The target is the protein pafB from Mycobacteriales, possibly just one domain of it.

Target sequence: MTPIGPAGATTVPAGVDLRSIVAQKVTEVPTGEQATVWVAEGRATALRRAGRSAGPRQLGGRDGEVIELEIRSSDRLAREITGYGADAIVLQPGSLRDDVLARLRAQAGALA

Starting antibody Fv, numbered sequentially along each chain: VH: EVQLVESGGGVVQPGGSLRLSCAASGFTFDSFRMSWIRQAPGKGLEWVSGITGSGDLIYYRDSVKGRFTISRDNSRKTLYLQMNSLRAEDTAVYYCARNGWLGGVRILFLYWGQGTTVTVSS VL: DIVMTQTPLSLPVTPGEPASISCRSNQDQLHSDDNTYVEWYLQKPGQSPRLLIYKDSKRFSGVPDRFSGSGAGTDFTLRISRVEAEDVGVYYCMQESVTQYTFGQGTKVDIK

Folding the sequences together gives this model.
Amino acid sequence: MTPIGPAGATTVPAGVDLRSIVAQKVTEVPTGEQATVWVAEGRATALRRAGRSAGPRQLGGRDGEVIELEIRSSDRLAREITGYGADAIVLQPGSLRDDVLARLRAQAGALA
Amino acid sequence: EVQLVESGGGVVQPGGSLRLSCAASGFTFDSFRMSWIRQAPGKGLEWVSGITGSGDLIYYRDSVKGRFTISRDNSRKTLYLQMNSLRAEDTAVYYCARNGWLGGVRILFLYWGQGTTVTVSS
Amino acid sequence: DIVMTQTPLSLPVTPGEPASISCRSNQDQLHSDDNTYVEWYLQKPGQSPRLLIYKDSKRFSGVPDRFSGSGAGTDFTLRISRVEAEDVGVYYCMQESVTQYTFGQGTKVDIK
């Protein structure tokens, strides 16, 4: 067994797949949490490509689409979604939605 | 650890109703699409219904539309299948399943429960 | 509507021999991103189904490399390079679309 971890570590943490860490770590990340995000028609193209369509949906009188996305980094995803303004709206999870709303409010306050 | 535990199966007469439940734990329930899949005795797998994590979009196979209603209670981390106007052909083991993601790729039925048995007999 | 046709429906094999299972879709329209969304599942006797292959050809974590998937368009294949006794069970292909999800009829693999 090959030791894995920070410099000086001599044991493999419990529950870790050694093949994931040593030989195949790029393909076996275990943390795929998911977000559901509404995107306006014709907008947020990069976000649409990063996820999977769950079908068309009107929201606030606008045509759009619900996208299911992996949350690899909640912070990075929140920043990306915030950049689309009203063209991307987090439906779930509530924590991501609240984070995006807080960022949007902070941006509006800084411009005032 | 992701866990899915189905319940609510039983024996009913044709035309009867049952409500299935799937108790979920070990993950952020409202973040994931959930599905019901069934398997009649000695037969193959058949997708029945699905619902997005938010509950905004719902899907059914044609043969159950109008009779079955999928729903979720995200605060109780529970998926439901209300089955009305049951027929002999609805006899099956019913599984709940959760999607997942691996390296940016969605897997539709990554985690499965153990199933609950529904028998519709005259 | 989507129909997935598996052949053969019954596949008796000798341990150590290769096995091949075919799956054909009647769907003229595929998912909008040009990629096939075929998944393969194994249901061992008395167990719930489990994932083997996703996105046509990607092995799920822990699935032995004797399993491989291939295909494009409407024709897909699961191969087992050398069947082992633990591989008995029923194999299902499944095609995902935005609103419908269809399993093949299943292929029962058995040792004979």

All structures here are computer models of the complex, and every binding outcome is a prediction drawn from them rather than a measurement.

## Step 1: Heavy-chain 31 and 103

Heavy-chain S31->T/G103->P was predicted to diminish binding sharply. S31 had made two hydrogen bonds with target Q34, while G103 only grazed target E70 and R72. The variant could not be placed reliably. Threonine's methyl may have crowded the site, or proline may have distorted CDR-H3. The starting design remained the current lead.

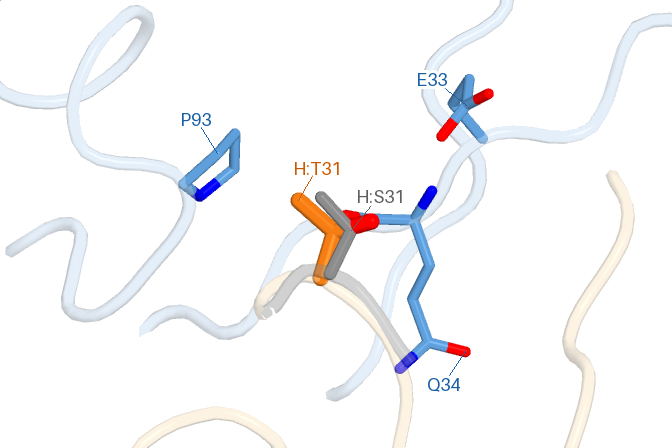
Heavy-chain S31->T, overlaid on the earlier pose near target E33, Q34 and P93, with the old side chain gray, the new one orange and target residues blue. The close-ups each come from a single predicted structure, whose polar contacts are dashed; a bond that most other predictions lack is treated as absent in the text.

## Step 2: Heavy-chain 30 and 99

With heavy-chain D30->S/N99->Y, predicted affinity was far lower, and the pair was dropped. D30 had rested against target Q92, and N99 had hydrogen-bonded to target Q34. No dependable complex emerged. Serine's shorter reach or tyrosine's bulk could each have been responsible.

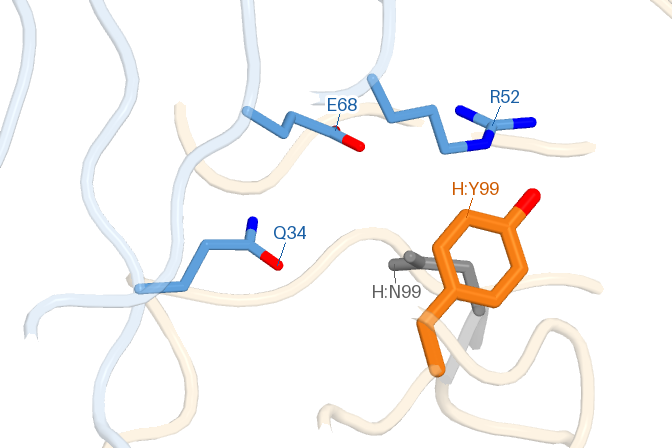
Heavy-chain N99->Y with target Q34, R52 and E68.

## Step 3: Heavy-chain 53 and light-chain 98

Heavy-chain G53->A with light-chain V98->P gave a large predicted gain and became the current lead. G53 had only brushed target T36 and Q92, whereas alanine settled against Q92. Proline gave up valine's faint contact with target residues 53 to 55. Heavy-chain S31 also lost one bond to Q34, and light-chain H31 its packing against target R52. The added methyl may have filled a gap and proline may have steadied CDR-L3, but neither was tested alone.

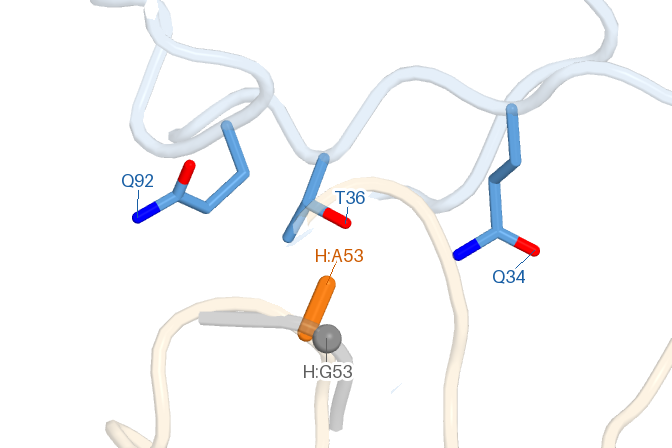
Heavy-chain G53->A with target Q34, T36 and Q92.

## Step 4: Heavy-chain 56 and 101

Heavy-chain D56->S/W101->Y was predicted to bind much worse and was set aside. D56 had formed a salt bridge with target R57. W101 had hydrogen-bonded to target G32 and Q34 and lain against Q34, R52, E68, L69 and E70. The new pose was uncertain, but serine lacks the charge and tyrosine covers less surface, so both contacts plausibly suffered.

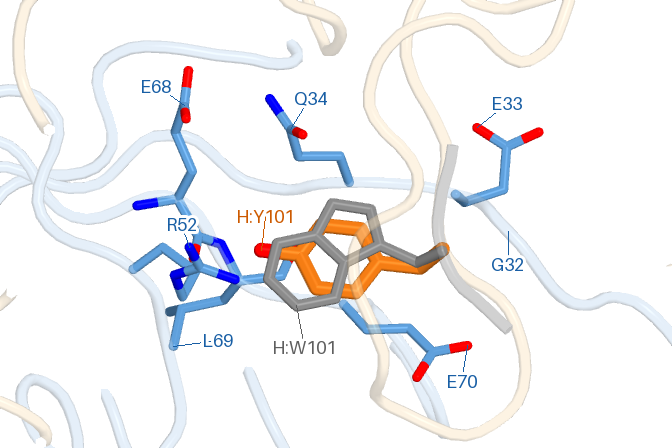
Heavy-chain W101->Y, overlaid on the earlier pose near target Q34, R52 and E68 to E70.

## Step 5: Heavy-chain 102

Heavy-chain L102->I produced a large predicted loss, leaving the current lead unchanged. Leucine had lightly touched target E70, while isoleucine met target V29 in a shifted pose. That hydrophobic contact does not explain the loss, although branching nearer the backbone may have altered how this design's CDR-H3 sat.

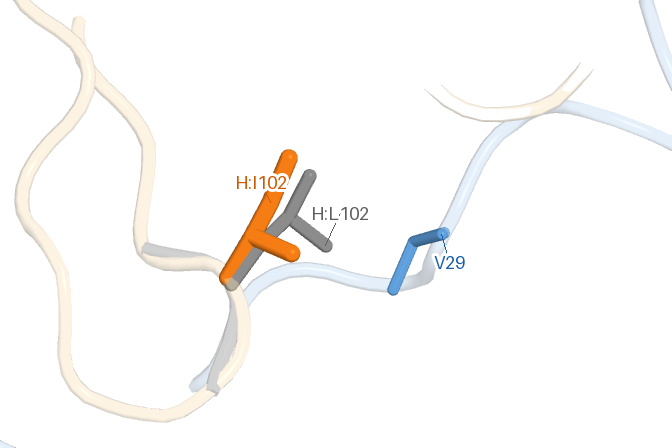
Heavy-chain L102->I near target V29, with the old binder overlaid on the new pose.

## Step 6: Heavy-chain 32 and 104

Heavy-chain F32->Y/G104->S was much less likely to bind, by the model, and was not kept. F32 had covered target G32, E33 and Q34, and the backbone of G104 had hydrogen-bonded to target E70. The variant found no convincing orientation. Both mutations added atoms, and glycine can adopt backbone angles that serine finds costly.

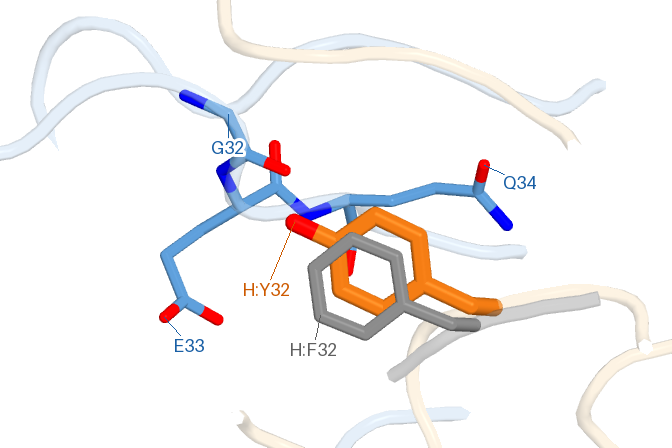
Heavy-chain F32->Y, overlaid on the earlier pose near target G32, E33 and Q34.

## Step 7: Heavy-chain 31 and 52

Predicted affinity fell steeply with heavy-chain S31->M/T52->E, so the current lead stood. S31 had bonded to target Q34 through its backbone, and T52 had skimmed target A54 and E68. Without a trustworthy pose the cause stayed open: methionine may have been too long, or glutamate may have been repelled by E68.

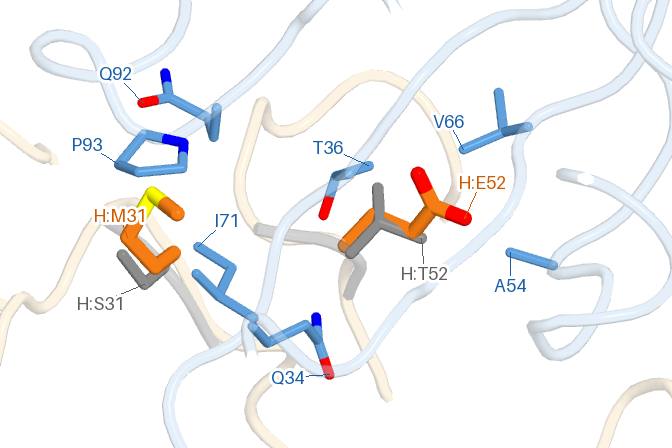
Heavy-chain S31->M/T52->E, overlaid on the earlier pose near target Q34, T36, A54 and V66.

## Step 8: Heavy-chain 56 and 104

Heavy-chain D56->T/G104->P was predicted to diminish binding greatly and was discarded. No reliable complex was modeled. Threonine could not replace the salt bridge from D56 to target R57, and proline, which has no backbone NH, may have disrupted the bond from G104 to target E70.

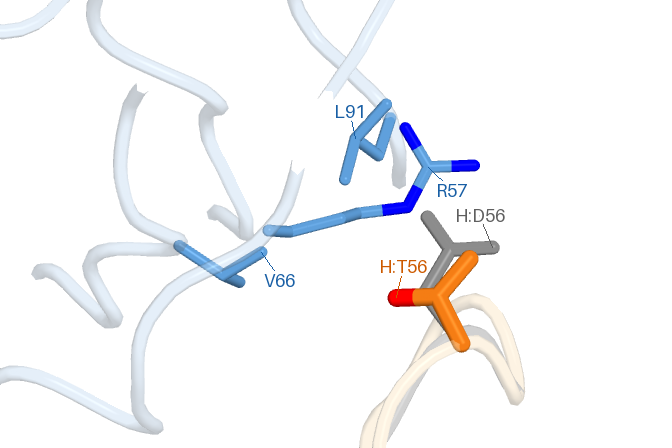
Heavy-chain D56->T, overlaid on the earlier pose near target R57, V66 and L91.

## Step 9: Heavy-chain 32 and 104

For heavy-chain F32->V/G104->L, the result was a large predicted loss, and the current lead was retained. The variant's placement was unresolved. Valine removed the ring that had spanned target residues 32 to 34, while leucine added bulk where the glycine backbone had approached target E70. Either could have spoiled the fit.

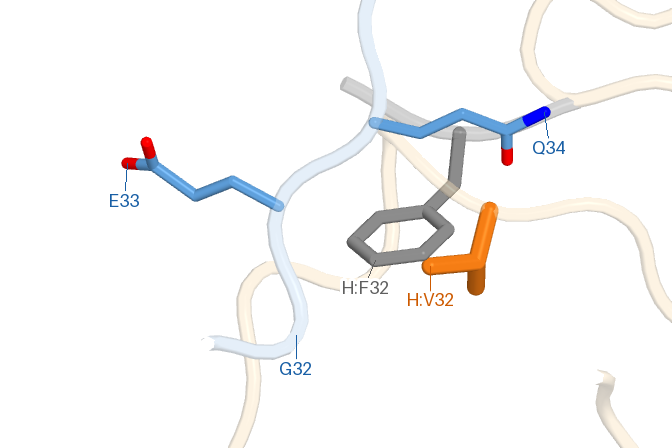
Heavy-chain F32->V with target G32, E33 and Q34.

## Step 10: Heavy-chain 57 and 106

Heavy-chain L57->R/R106->Y was predicted to bind far worse and went no further. L57 had nestled against target A54, G55 and V66. R106 had paired with target E68 while lying against the like-charged target R52. The model gave no firm pose, but the mutations put a charge at a nonpolar patch and removed one from a salt bridge.

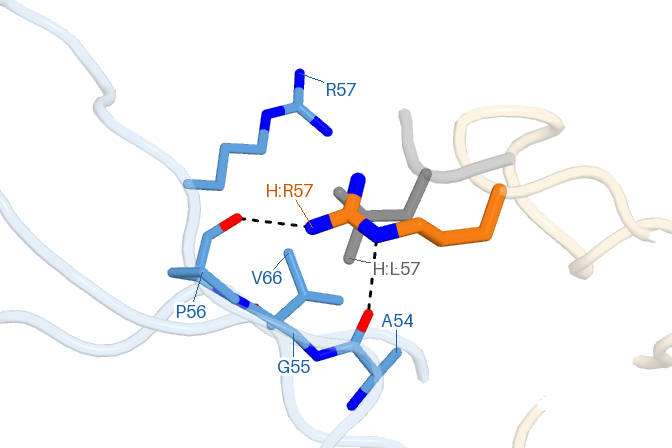
Heavy-chain L57->R with target A54, G55, P56, R57 and V66.

## Step 11: Heavy-chain 57

Heavy-chain L57->N had much lower predicted affinity and was not carried forward. Asparagine made a hydrogen bond to the backbone of target A54 but lost leucine's packing against A54, G55 and V66. This single mutation suggested that the patch valued hydrophobic cover over an extra polar bond, consistent with the arginine variant.

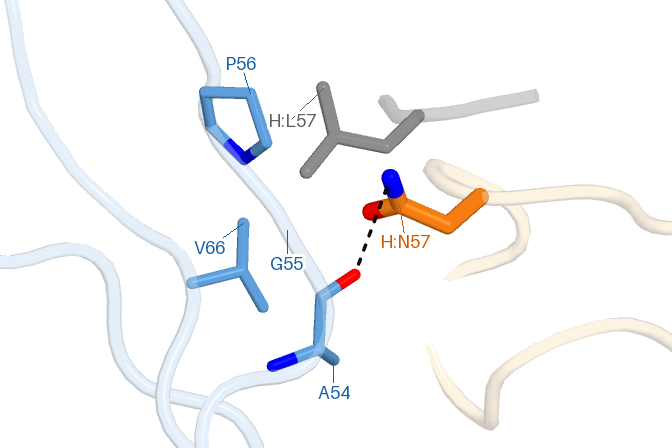
Heavy-chain L57->N with target A54, G55, P56 and V66.

## Step 12: Heavy-chain 52

Heavy-chain T52->I was predicted to boost binding and became the current lead. Threonine had grazed target A54 and E68, and isoleucine extended these light contacts to target T36 and V66. The pose shifted, and heavy-chain W101 lost its packing against E68. A larger nonpolar side chain may have suited the A54 and V66 patch, though such faint contacts only partly explain the gain.

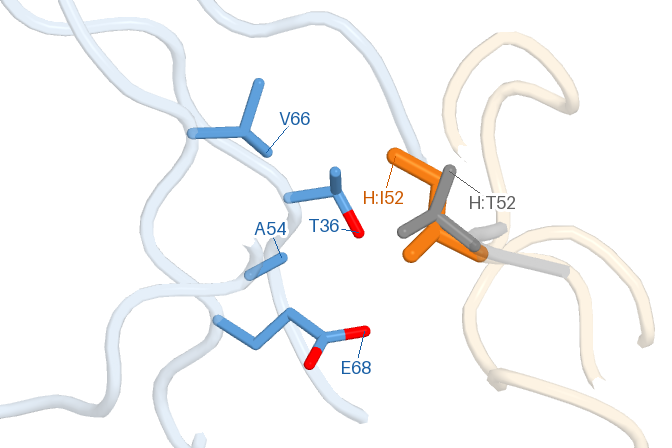
Heavy-chain T52->I with target T36, A54, V66 and E68.

## Step 13: Heavy-chain 102 and light-chain 29

Heavy-chain L102->I with light-chain Q29->R was more likely to bind, by the model, and took over as the current lead. In a shifted pose, isoleucine lay against target T31, where leucine had only brushed E70. Light-chain position 29 made no lasting contact before or after.

Heavy-chain S31 traded packing against target E33 and a backbone-to-backbone bond with Q34 for a hydrogen bond to E33. Heavy-chain F32 moved from target G32 toward Q34, and N99 regained its bond to Q34. Since L102->I alone had been a predicted loss in step 5, its effect probably depended on heavy-chain I52, light-chain R29 or both.

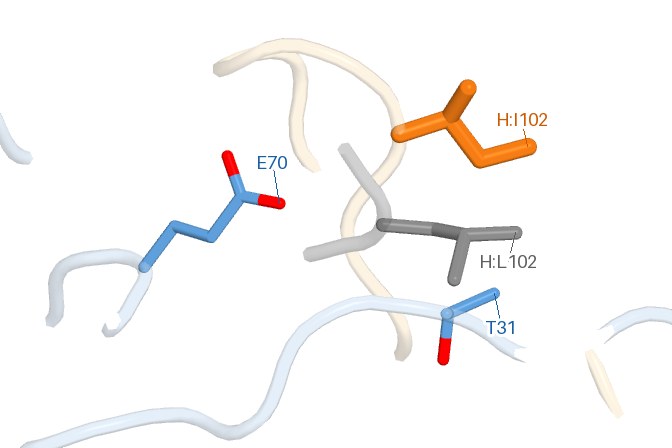
Heavy-chain L102->I near target T31 and E70, with the old binder overlaid on the new pose.

## Step 14: Heavy-chain 32 and light-chain 31

Heavy-chain F32->Y with light-chain H31->Q left predicted binding about the same, and neither mutation was adopted. Tyrosine kept the ring against target E33 and Q34 and added a hydrogen bond to the backbone of G32. The pose shifted, heavy-chain S31 lost its bond to E33, and glutamine gave up histidine's slight contact with target R52. Tolerance of tyrosine here pointed toward G104->S as the problem in step 6, although the surrounding design differed.

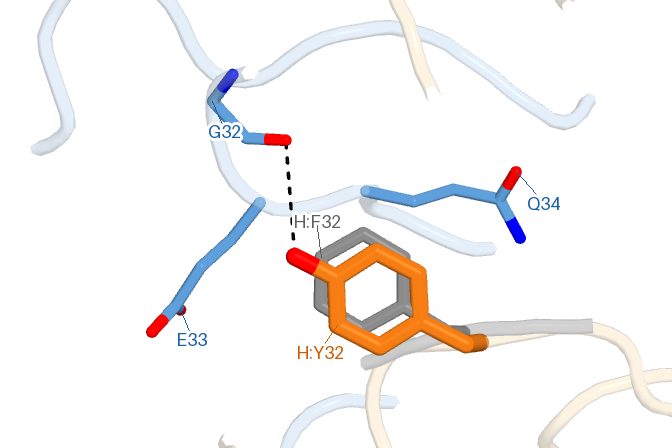
Heavy-chain F32->Y with target G32, E33 and Q34.

## Step 15: Heavy-chain 56 and 104

Heavy-chain D56->Y/G104->D brought a large predicted loss, so the current lead held. No credible pose was found. Tyrosine removed the charge that had paired with target R57, and aspartate introduced a negative charge where glycine had bonded to the acidic target E70.

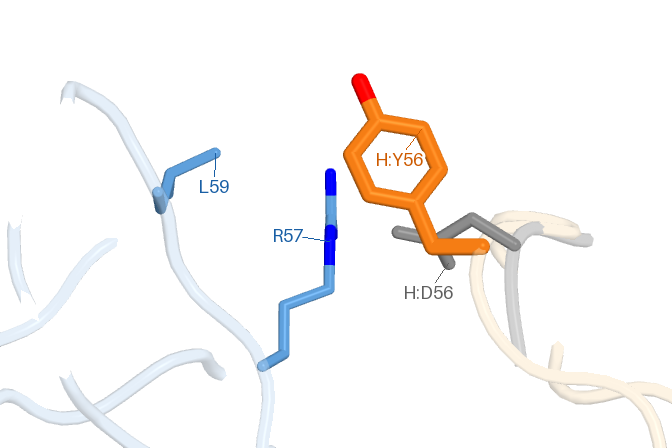
Heavy-chain D56->Y, overlaid on the earlier pose near target R57 and L59.

## What the predictions favor

The best design came from step 13 and carried heavy-chain T52->I/G53->A/L102->I and light-chain Q29->R/V98->P. Its interface was modeled with confidence, and its predicted affinity was far higher than that of the starting design.

Final sequence: VH: EVQLVESGGGVVQPGGSLRLSCAASGFTFDSFRMSWIRQAPGKGLEWVSGIIASGDLIYYRDSVKGRFTISRDNSRKTLYLQMNSLRAEDTAVYYCARNGWIGGVRILFLYWGQGTTVTVSS VL: DIVMTQTPLSLPVTPGEPASISCRSNQDRLHSDDNTYVEWYLQKPGQSPRLLIYKDSKRFSGVPDRFSGSGAGTDFTLRISRVEAEDVGVYYCMQESPTQYTFGQGTKVDIK

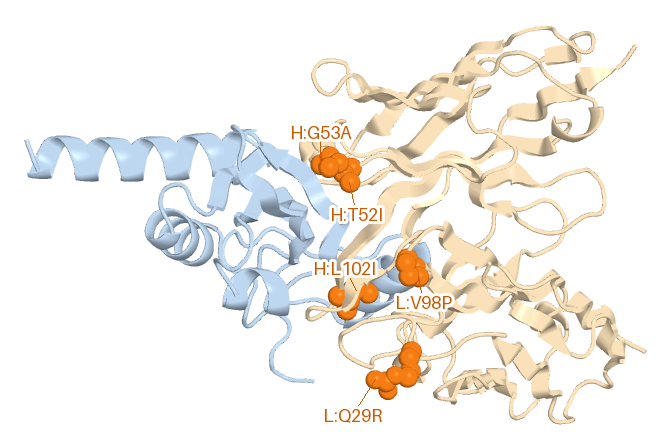
The final complex, with the target pale blue, the binder pale orange and the side chains that differ from the start as orange spheres.

The predictions favored nonpolar side chains at heavy-chain 52 and 57, facing target A54 and V66, and these preferences alone had clear support from single mutations. The best design also had a small alanine at heavy-chain 53 against target Q92. Around target Q34 it used small polar residues at heavy-chain 31 and 99, an aromatic ring at 32, and W101, which reached across to target residues 68 to 70.

Complementary charges completed the modeled interface: heavy-chain R33 and R106 met target E68, heavy-chain D56 met target R57, and light-chain E96 met target R52, with light-chain Y37 resting against that arginine.

The predictions argued against polar or charged replacements for heavy-chain L57, and against assuming that I102 helps in every background. Every variant that replaced heavy-chain D56 or G104 was also predicted to bind far worse. Those mutations always came in pairs, so the blame was uncertain, but the safer choice was to keep the acid beside target R57 and the glycine beside target E70.